Editing an antibody Fv against an RsaL-like helix-turn-helix protein

A phenylalanine at the end of a helix marked this site on a bacterial RsaL-like HTH domain-containing protein, and both chains of the starting antibody Fv touched it. All structures and outcomes described here were computed, not measured.

Target sequence: MGKSMGGKSPKLICRTGQEARELRHKFGLNQVDFWGQIEVTQSGGSRYESGRRMPDQVTLLLHLAYGTERQANMLLAHLRQREE

Starting Fv: VH: QVQLQQSDAELVKPGASVKISCKASGYTFTDYYMHWAKQKPEQGLEWIGYIYPGSGSTKYNEKFKGKATLTADKSSSTAYMQLNSLTSEDSAVYFCKRAFFGHWGQGTTLTVSS VL: DIQMTQSPASLSVSVGETVTITCRASENSNPLVAWYQQKQGKSPQLLVYAVRKLADGVPSRFSGSGSGTQYSLKINSLQSEDFGSYYCQHVYDFTVTFGGGTRLEIK

Co-folded model of the target and the binder:
Amino acid sequence: MGKSMGGKSPKLICRTGQEARELRHKFGLNQVDFWGQIEVTQSGGSRYESGRRMPDQVTLLLHLAYGTERQANMLLAHLRQREE
Amino acid sequence: QVQLQQSDAELVKPGASVKISCKASGYTFTDYYMHWAKQKPEQGLEWIGYIYPGSGSTKYNEKFKGKATLTADKSSSTAYMQLNSLTSEDSAVYFCKRAFFGHWGQGTTLTVSS
Amino acid sequence: DIQMTQSPASLSVSVGETVTITCRASENSNPLVAWYQQKQGKSPQLLVYAVRKLADGVPSRFSGSGSGTQYSLKINSLQSEDFGSYYCQHVYDFTVTFGGGTRLEIK
Repeated sequence: MGKSMGGKSPKLICRTGQEARELRHKFGLNQVDFWGQIEVTQSGGSRYESGRRMPDQVTLLLHLAYGTERQANMLLAHLRQREE
Repeated sequence: QVQLQQSDAELVKPGASVKISCKASGYTFTDYYMHWAKQKPEQGLEWIGYIYPGSGSTKYNEKFKGKATLTADKSSSTAYMQLNSLTSEDSAVYFCKRAFFGHWGQGTTLTVSS
Repeated sequence: DIQMTQSPASLSVSVGETVTITCRASENSNPLVAWYQQKQGKSPQLLVYAVRKLADGVPSRFSGSGSGTQYSLKINSLQSEDFGSYYCQHVYDFTVTFGGGTRLEIK
């Protein structure tokens, strides 16, 4: 399902483990705190940051947890509504 | 141990420019964003902006665009803030700070006086 | 831009009392609030981050709470070393806004 409200999906704030590592360092958070917010273990998060592919679900949760209110609300609206 | 060592206090004349330094140690300088903040006597804190030393990418509070320029030197693990066209309103203590939630430098007092 | 309204601006209290300082954001924001303590002539020190997580070495008598537009720092059983100024920090769209500060003085 690749459809979005209005024909476009919101651009996610983190698509890769490297982008997640940058975001974590932007906030100055350790791995336990950062990844724990979305129920990922420290060791799981460390593997993503080192190059393991993040599942799509993880990228969505990072967007909801760490995006701006506008970014999070746009994703939430997209996920809760579908084109007919 | 994370340390942010800032340059010494400056006394300068109106219209001049100044460059304040913030030398980082105890962590990988290029991995973390460096923020700058202003605190005037008996007033609160104002965020100036940040630089990401790994890429040189910056973001500024609109109030400080044109006033402040942020740079970083990877080889010396030092971030810099240049303040231009100084007036008495620029007299303050300026802090560097690592990341959104992080350590602060000790502050650099800038006095702009004729 | 988001404004942060911090209250009270100052507070005179005795050792052993419980203190609550509040910050109200002008808009809903992501929950990335921090609290700093600043002693006279010193730089701010991180107390609480991500709304309620204590920084390393911070006593458990400090706690953070809040959501949406309102956030609080609570100090239980105030100690003499807790006097100074307190600032909230809010992150919105990767920009930073500080509250106006609270001066906490010994009665």

Numbering runs sequentially along each chain. Antibody residues are labelled heavy-chain or light-chain, and all others belong to the target. Each design was made from, and compared with, the best one so far, called the template.

The first design changed heavy-chain Tyr32 to Phe and light-chain Lys53 to Trp. The tyrosine had rested against the target's His25 and Gly28, and the lysine had formed a salt bridge with Asp33. The pair ranked worse and was dropped. No reliable pose emerged, so the cause was uncertain, although tryptophan could not have supplied the lysine's charge.

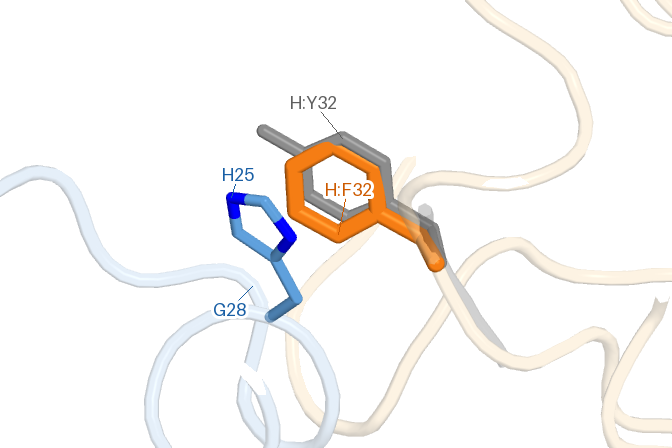
Heavy-chain Tyr32 to Phe, overlaid on the earlier pose by His25 and Gly28, with the old side chain gray, the new one orange and target residues blue. The close-ups each come from a single predicted structure, whose polar contacts are dashed; the text goes by what most predictions agree on, which may be fewer bonds.

Next, in CDR-L1, came light-chain Pro31 to Phe and Leu32 to Arg. The proline had no steady target contact, while the leucine touched Phe27. Predicted affinity increased, and this design became the template. The new phenylalanine lay against Phe27, Ala65 and Tyr66. The arginine touched Phe27 and Tyr66 and hydrogen-bonded to the backbone of Ala65, Tyr66 and Gly67. Carbonyls exposed at a helix end suit arginine's donors, and aromatic rings suit one another, so either edit or both may have helped.

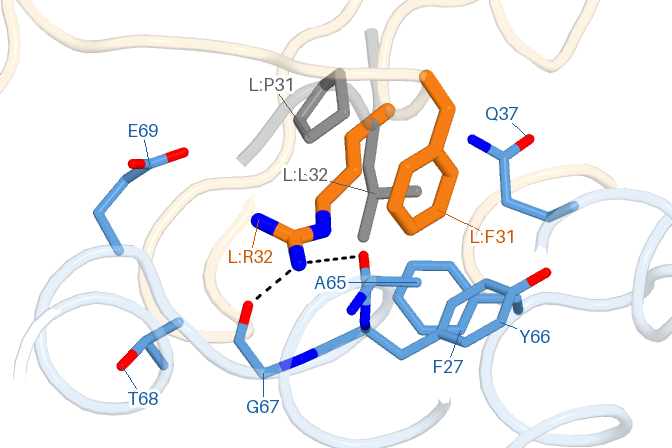
Light-chain Pro31 to Phe and Leu32 to Arg, with Phe27, Gln37 and the stretch from Ala65 to Glu69.

In CDR-H3, heavy-chain Ala99, which only grazed the residues from His25 to Gly28, was changed to Ser. The result was a predicted gain, and the serine was kept. It hydrogen-bonded to the backbone of His25, probably because a hydroxyl could reach that helix end while adding little bulk. Elsewhere, light-chain Asn30 gained a hydrogen bond to Glu69.

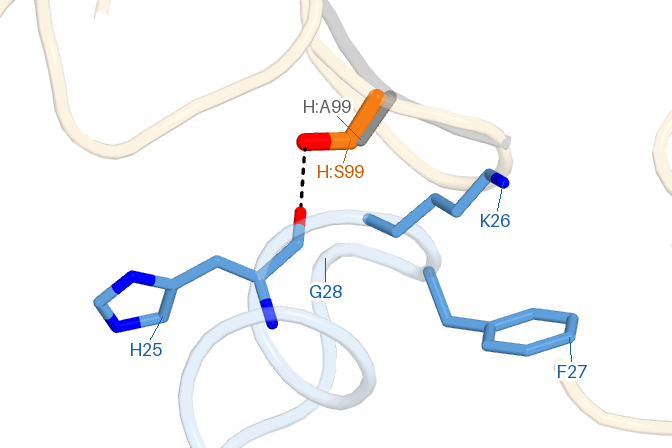
Heavy-chain Ala99 to Ser beside His25, Lys26, Phe27 and Gly28.

The following design combined heavy-chain Gly54 to Lys with light-chain Arg52 to Ser, at positions with no steady target contact. It ranked better, and both edits entered the template. The lysine formed a salt bridge with Glu22, heavy-chain Tyr52 eased away from that glutamate, and the serine still made no lasting contact. The new charge pair was the likelier explanation, but neither edit was tested alone.

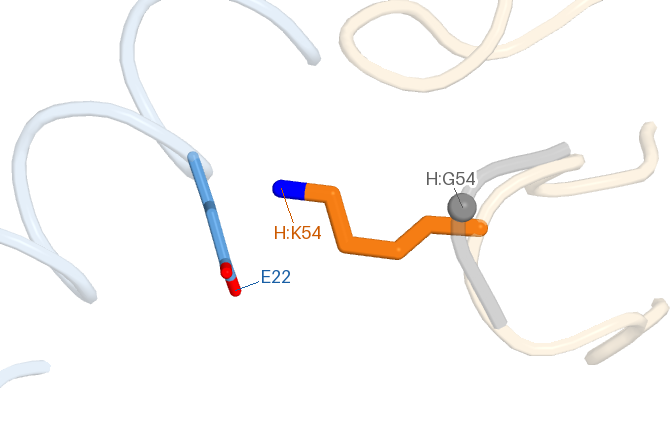
Heavy-chain Gly54 to Lys with Glu22.

Heavy-chain Phe100 to Ser was then paired with light-chain Phe31 to Tyr. The heavy-chain ring had lain against Lys26 and Phe27, with a backbone-to-backbone hydrogen bond to Lys26, and the light-chain ring against Phe27 and Tyr66. Predicted affinity was far lower, so the template stayed. The serine hydrogen-bonded to the Lys26 backbone and still touched Phe27, but the tyrosine had no steady contact and the Glu22 salt bridge disappeared. New polar bonds apparently could not make up for the lost packing.

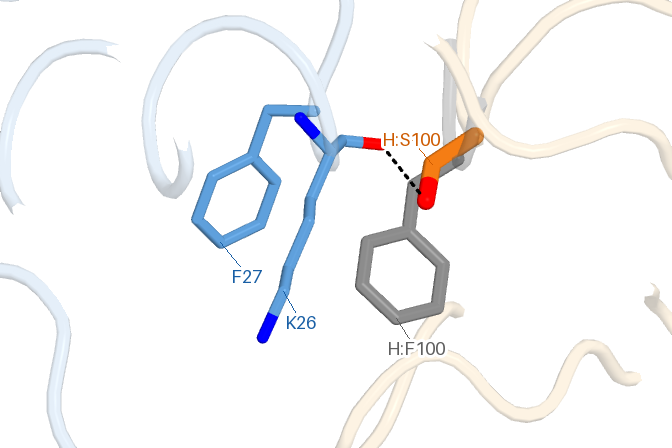
Heavy-chain Phe100 to Ser with Lys26 and Phe27.

Another design changed heavy-chain Tyr52 to His and light-chain Arg32 to Ser. The tyrosine only brushed Glu22, whereas the arginine touched Phe27 and bonded to the backbone from Ala65 to Gly67. A large predicted loss ruled the pair out. Neither replacement held a target contact. Serine was probably too short to reach that backbone, though the histidine may have shared the blame.

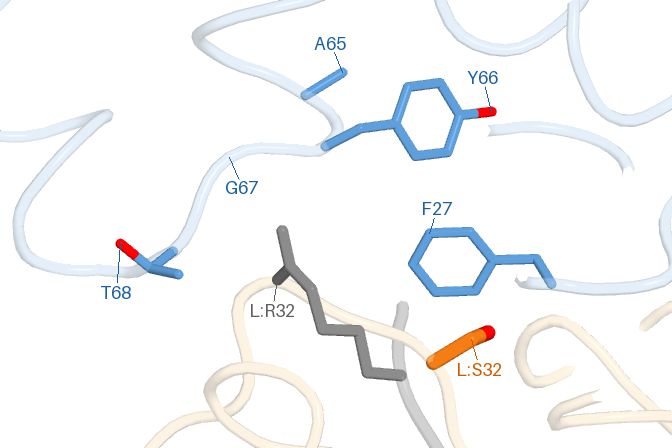
Light-chain Arg32 to Ser with Phe27 and the stretch from Ala65 to Thr68.

Heavy-chain Tyr52, at the fringe of Glu22, was also changed to Thr, together with light-chain Asn30 to Gly, where the asparagine had hydrogen-bonded to Glu69. This design ranked far worse and was set aside. Neither new residue engaged the target steadily. Glycine removed the bonding amide and may have loosened CDR-L1, but its effect could not be separated from the threonine's.

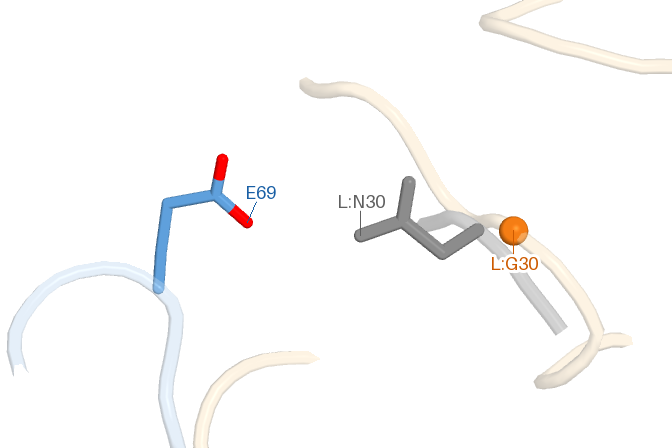
Light-chain Asn30 to Gly with Glu69.

Heavy-chain Phe101 to Leu came with light-chain Asp93 to Ser. The phenylalanine had touched Phe27 and Leu29 and shared a backbone hydrogen bond with Phe27, while the aspartate rested on Thr68. The edits were expected to reduce affinity greatly and were discarded. Leucine kept the backbone bond and Leu29 but lost the packing against Phe27, and serine only skimmed Thr68. Light-chain Phe31 also lost Phe27 and Tyr66, suggesting that the rings around Phe27 supported one another.

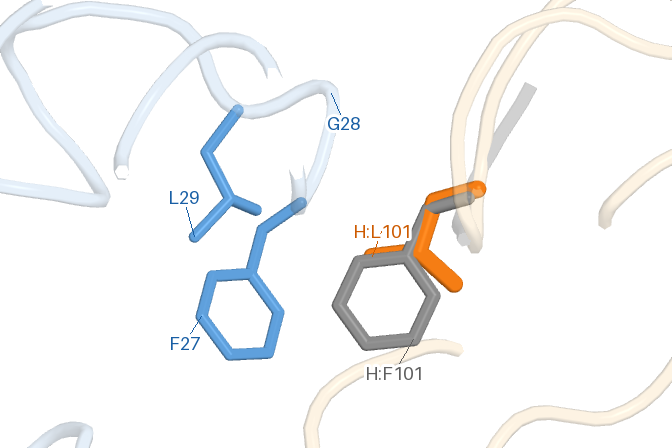
Heavy-chain Phe101 to Leu with Phe27, Gly28 and Leu29.

A single edit then took heavy-chain Ser99, hydrogen-bonded to the His25 backbone, to Phe. Predicted affinity decreased sharply, and the serine remained. The complex could not be modelled with confidence, but a bulky ring plausibly had no room where alanine and serine had fitted.

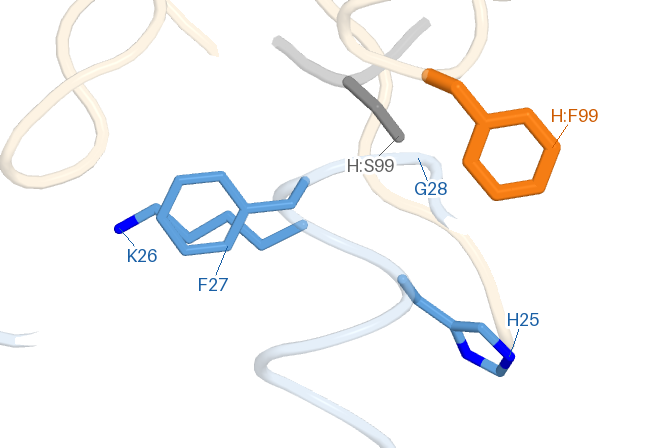
Heavy-chain Ser99 to Phe beside His25, Lys26, Phe27 and Gly28.

In CDR-H1, heavy-chain Asp31 to Tyr was combined with heavy-chain Tyr33 to Ile. The aspartate had a salt bridge with Arg21, touched His25 and bonded to it through its own backbone, and the tyrosine lay along Lys26. The design ranked far worse and was not kept. The replacements still touched His25 and Lys26, respectively, but the salt bridge and backbone bond were gone. Losing the charge likely mattered, and isoleucine may also have covered the lysine less well.

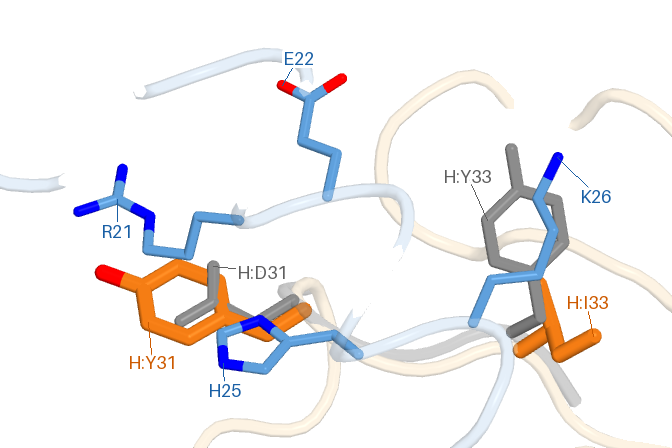
Heavy-chain Asp31 to Tyr and Tyr33 to Ile, with Arg21, Glu22, His25 and Lys26.

The next design changed heavy-chain Tyr52, in faint contact with Glu22, to Asn, and light-chain Phe31, against Phe27 and Tyr66, to Met. The predicted loss was large, leaving the template as it was. Asparagine found no steady partner, and methionine left both aromatic residues and merely grazed Gln37. Lost ring packing was a plausible cause. Yet every design replacing heavy-chain Tyr52 had fared badly, always alongside another edit, so that residue may have mattered more than its contacts implied.

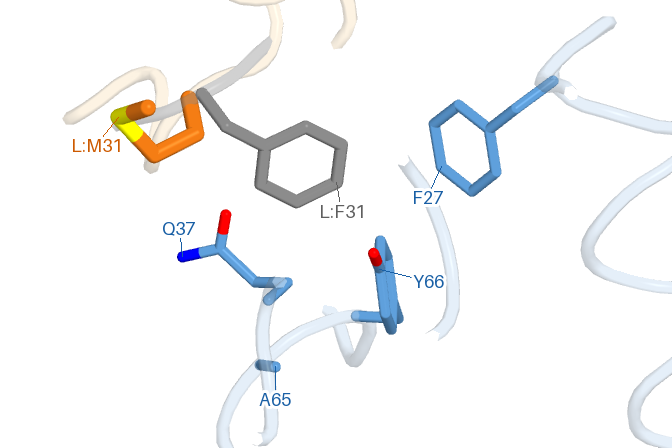
Light-chain Phe31 to Met with Phe27, Gln37, Ala65 and Tyr66.

Heavy-chain Asp31, the partner of Arg21 and His25, was next changed to Glu on its own. Predicted affinity was about the same, and the template kept its aspartate. Glutamate preserved the salt bridge and backbone bond, though not the packing against His25. Charge seemed more important here than exact length.

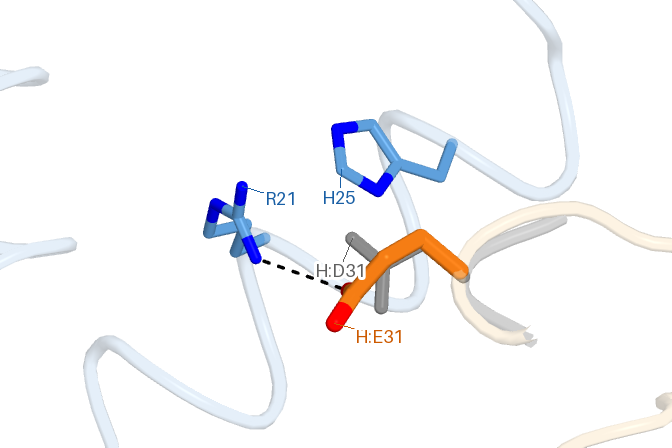
Heavy-chain Asp31 to Glu with Arg21 and His25.

Heavy-chain Phe100, against Lys26 and Phe27, was changed to Met. This edit was expected to reduce affinity greatly and was left behind. Methionine kept the same partners and the backbone bond, so its own contacts did not explain the result. However, light-chain Arg32 lost its bond to Ala65, and light-chain Phe94 lost Thr68. The rigid ring may have braced the interface in a way that neither methionine nor serine could.

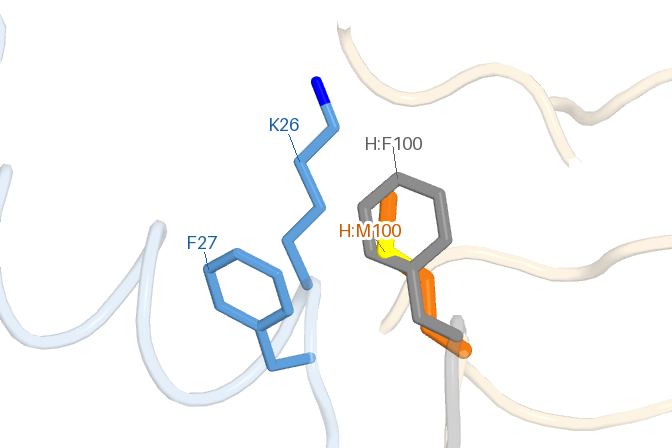
Heavy-chain Phe100 to Met with Lys26 and Phe27.

In CDR-L2, light-chain Lys53, which lay against Asp33 and formed a salt bridge with it, was changed to Leu. The design ranked worse, and the lysine was retained. Leucine still touched Asp33 but offered no charge, which pointed to the salt bridge as the useful part of that contact.

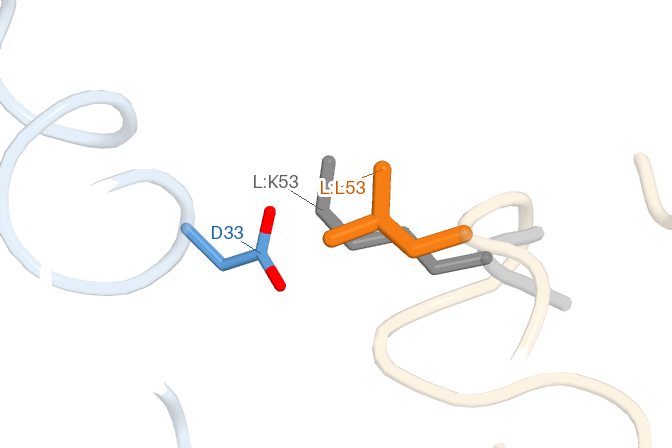
Light-chain Lys53 to Leu with Asp33.

Light-chain Lys53 to Leu, at the Asp33 contact, was also tried with heavy-chain Tyr33 to His, where the tyrosine lay along Lys26. Predicted affinity was far lower, and the pair was rejected. There was no trustworthy pose to inspect. Since leucine alone had cost less, histidine probably added to the loss, perhaps because its smaller ring, like isoleucine, covered Lys26 poorly.

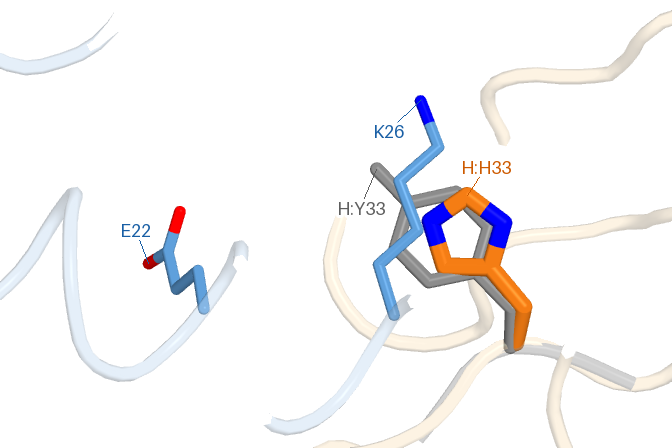
Heavy-chain Tyr33 to His, overlaid on the earlier pose by Glu22 and Lys26.

The best design overall carried heavy-chain Gly54 to Lys and Ala99 to Ser, with light-chain Pro31 to Phe, Leu32 to Arg and Arg52 to Ser. It ranked far better than the start, and its predicted interface was moderately confident.

Final Fv: VH: QVQLQQSDAELVKPGASVKISCKASGYTFTDYYMHWAKQKPEQGLEWIGYIYPKSGSTKYNEKFKGKATLTADKSSSTAYMQLNSLTSEDSAVYFCKRSFFGHWGQGTTLTVSS VL: DIQMTQSPASLSVSVGETVTITCRASENSNFRVAWYQQKQGKSPQLLVYAVSKLADGVPSRFSGSGSGTQYSLKINSLQSEDFGSYYCQHVYDFTVTFGGGTRLEIK

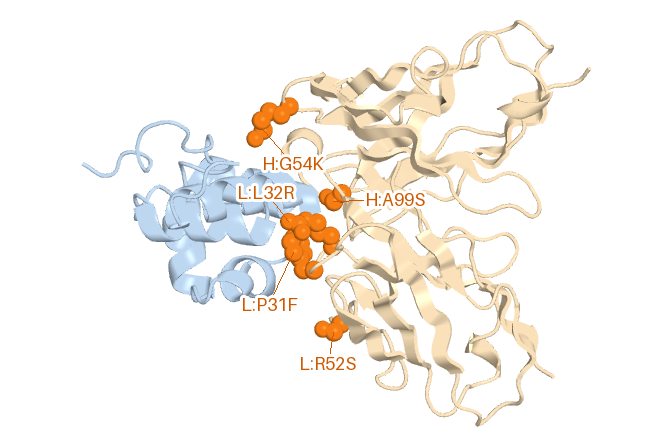
The final complex, with the target pale blue, the Fv pale orange and side chains that differ from the start as orange spheres.

For this target, the predictions favored aromatic rings around Phe27 and its neighbours, supplied by heavy-chain Phe100, Phe101 and Tyr33 and light-chain Phe31. They favored hydrogen bonds to the backbone at the helix ends, from a small serine at heavy-chain 99 and a long arginine at light-chain 32. At the rim they favored opposite charges, with an acid at heavy-chain 31 facing Arg21, and lysines at heavy-chain 54 and light-chain 53 facing Glu22 and Asp33. The clearest things to avoid were bulk at heavy-chain 99, a flexible substitute for heavy-chain Phe100 and an uncharged residue at light-chain 53. Paired edits also argued, less firmly, against replacing heavy-chain Tyr52 or light-chain Asn30, or adding a hydroxyl to light-chain Phe31.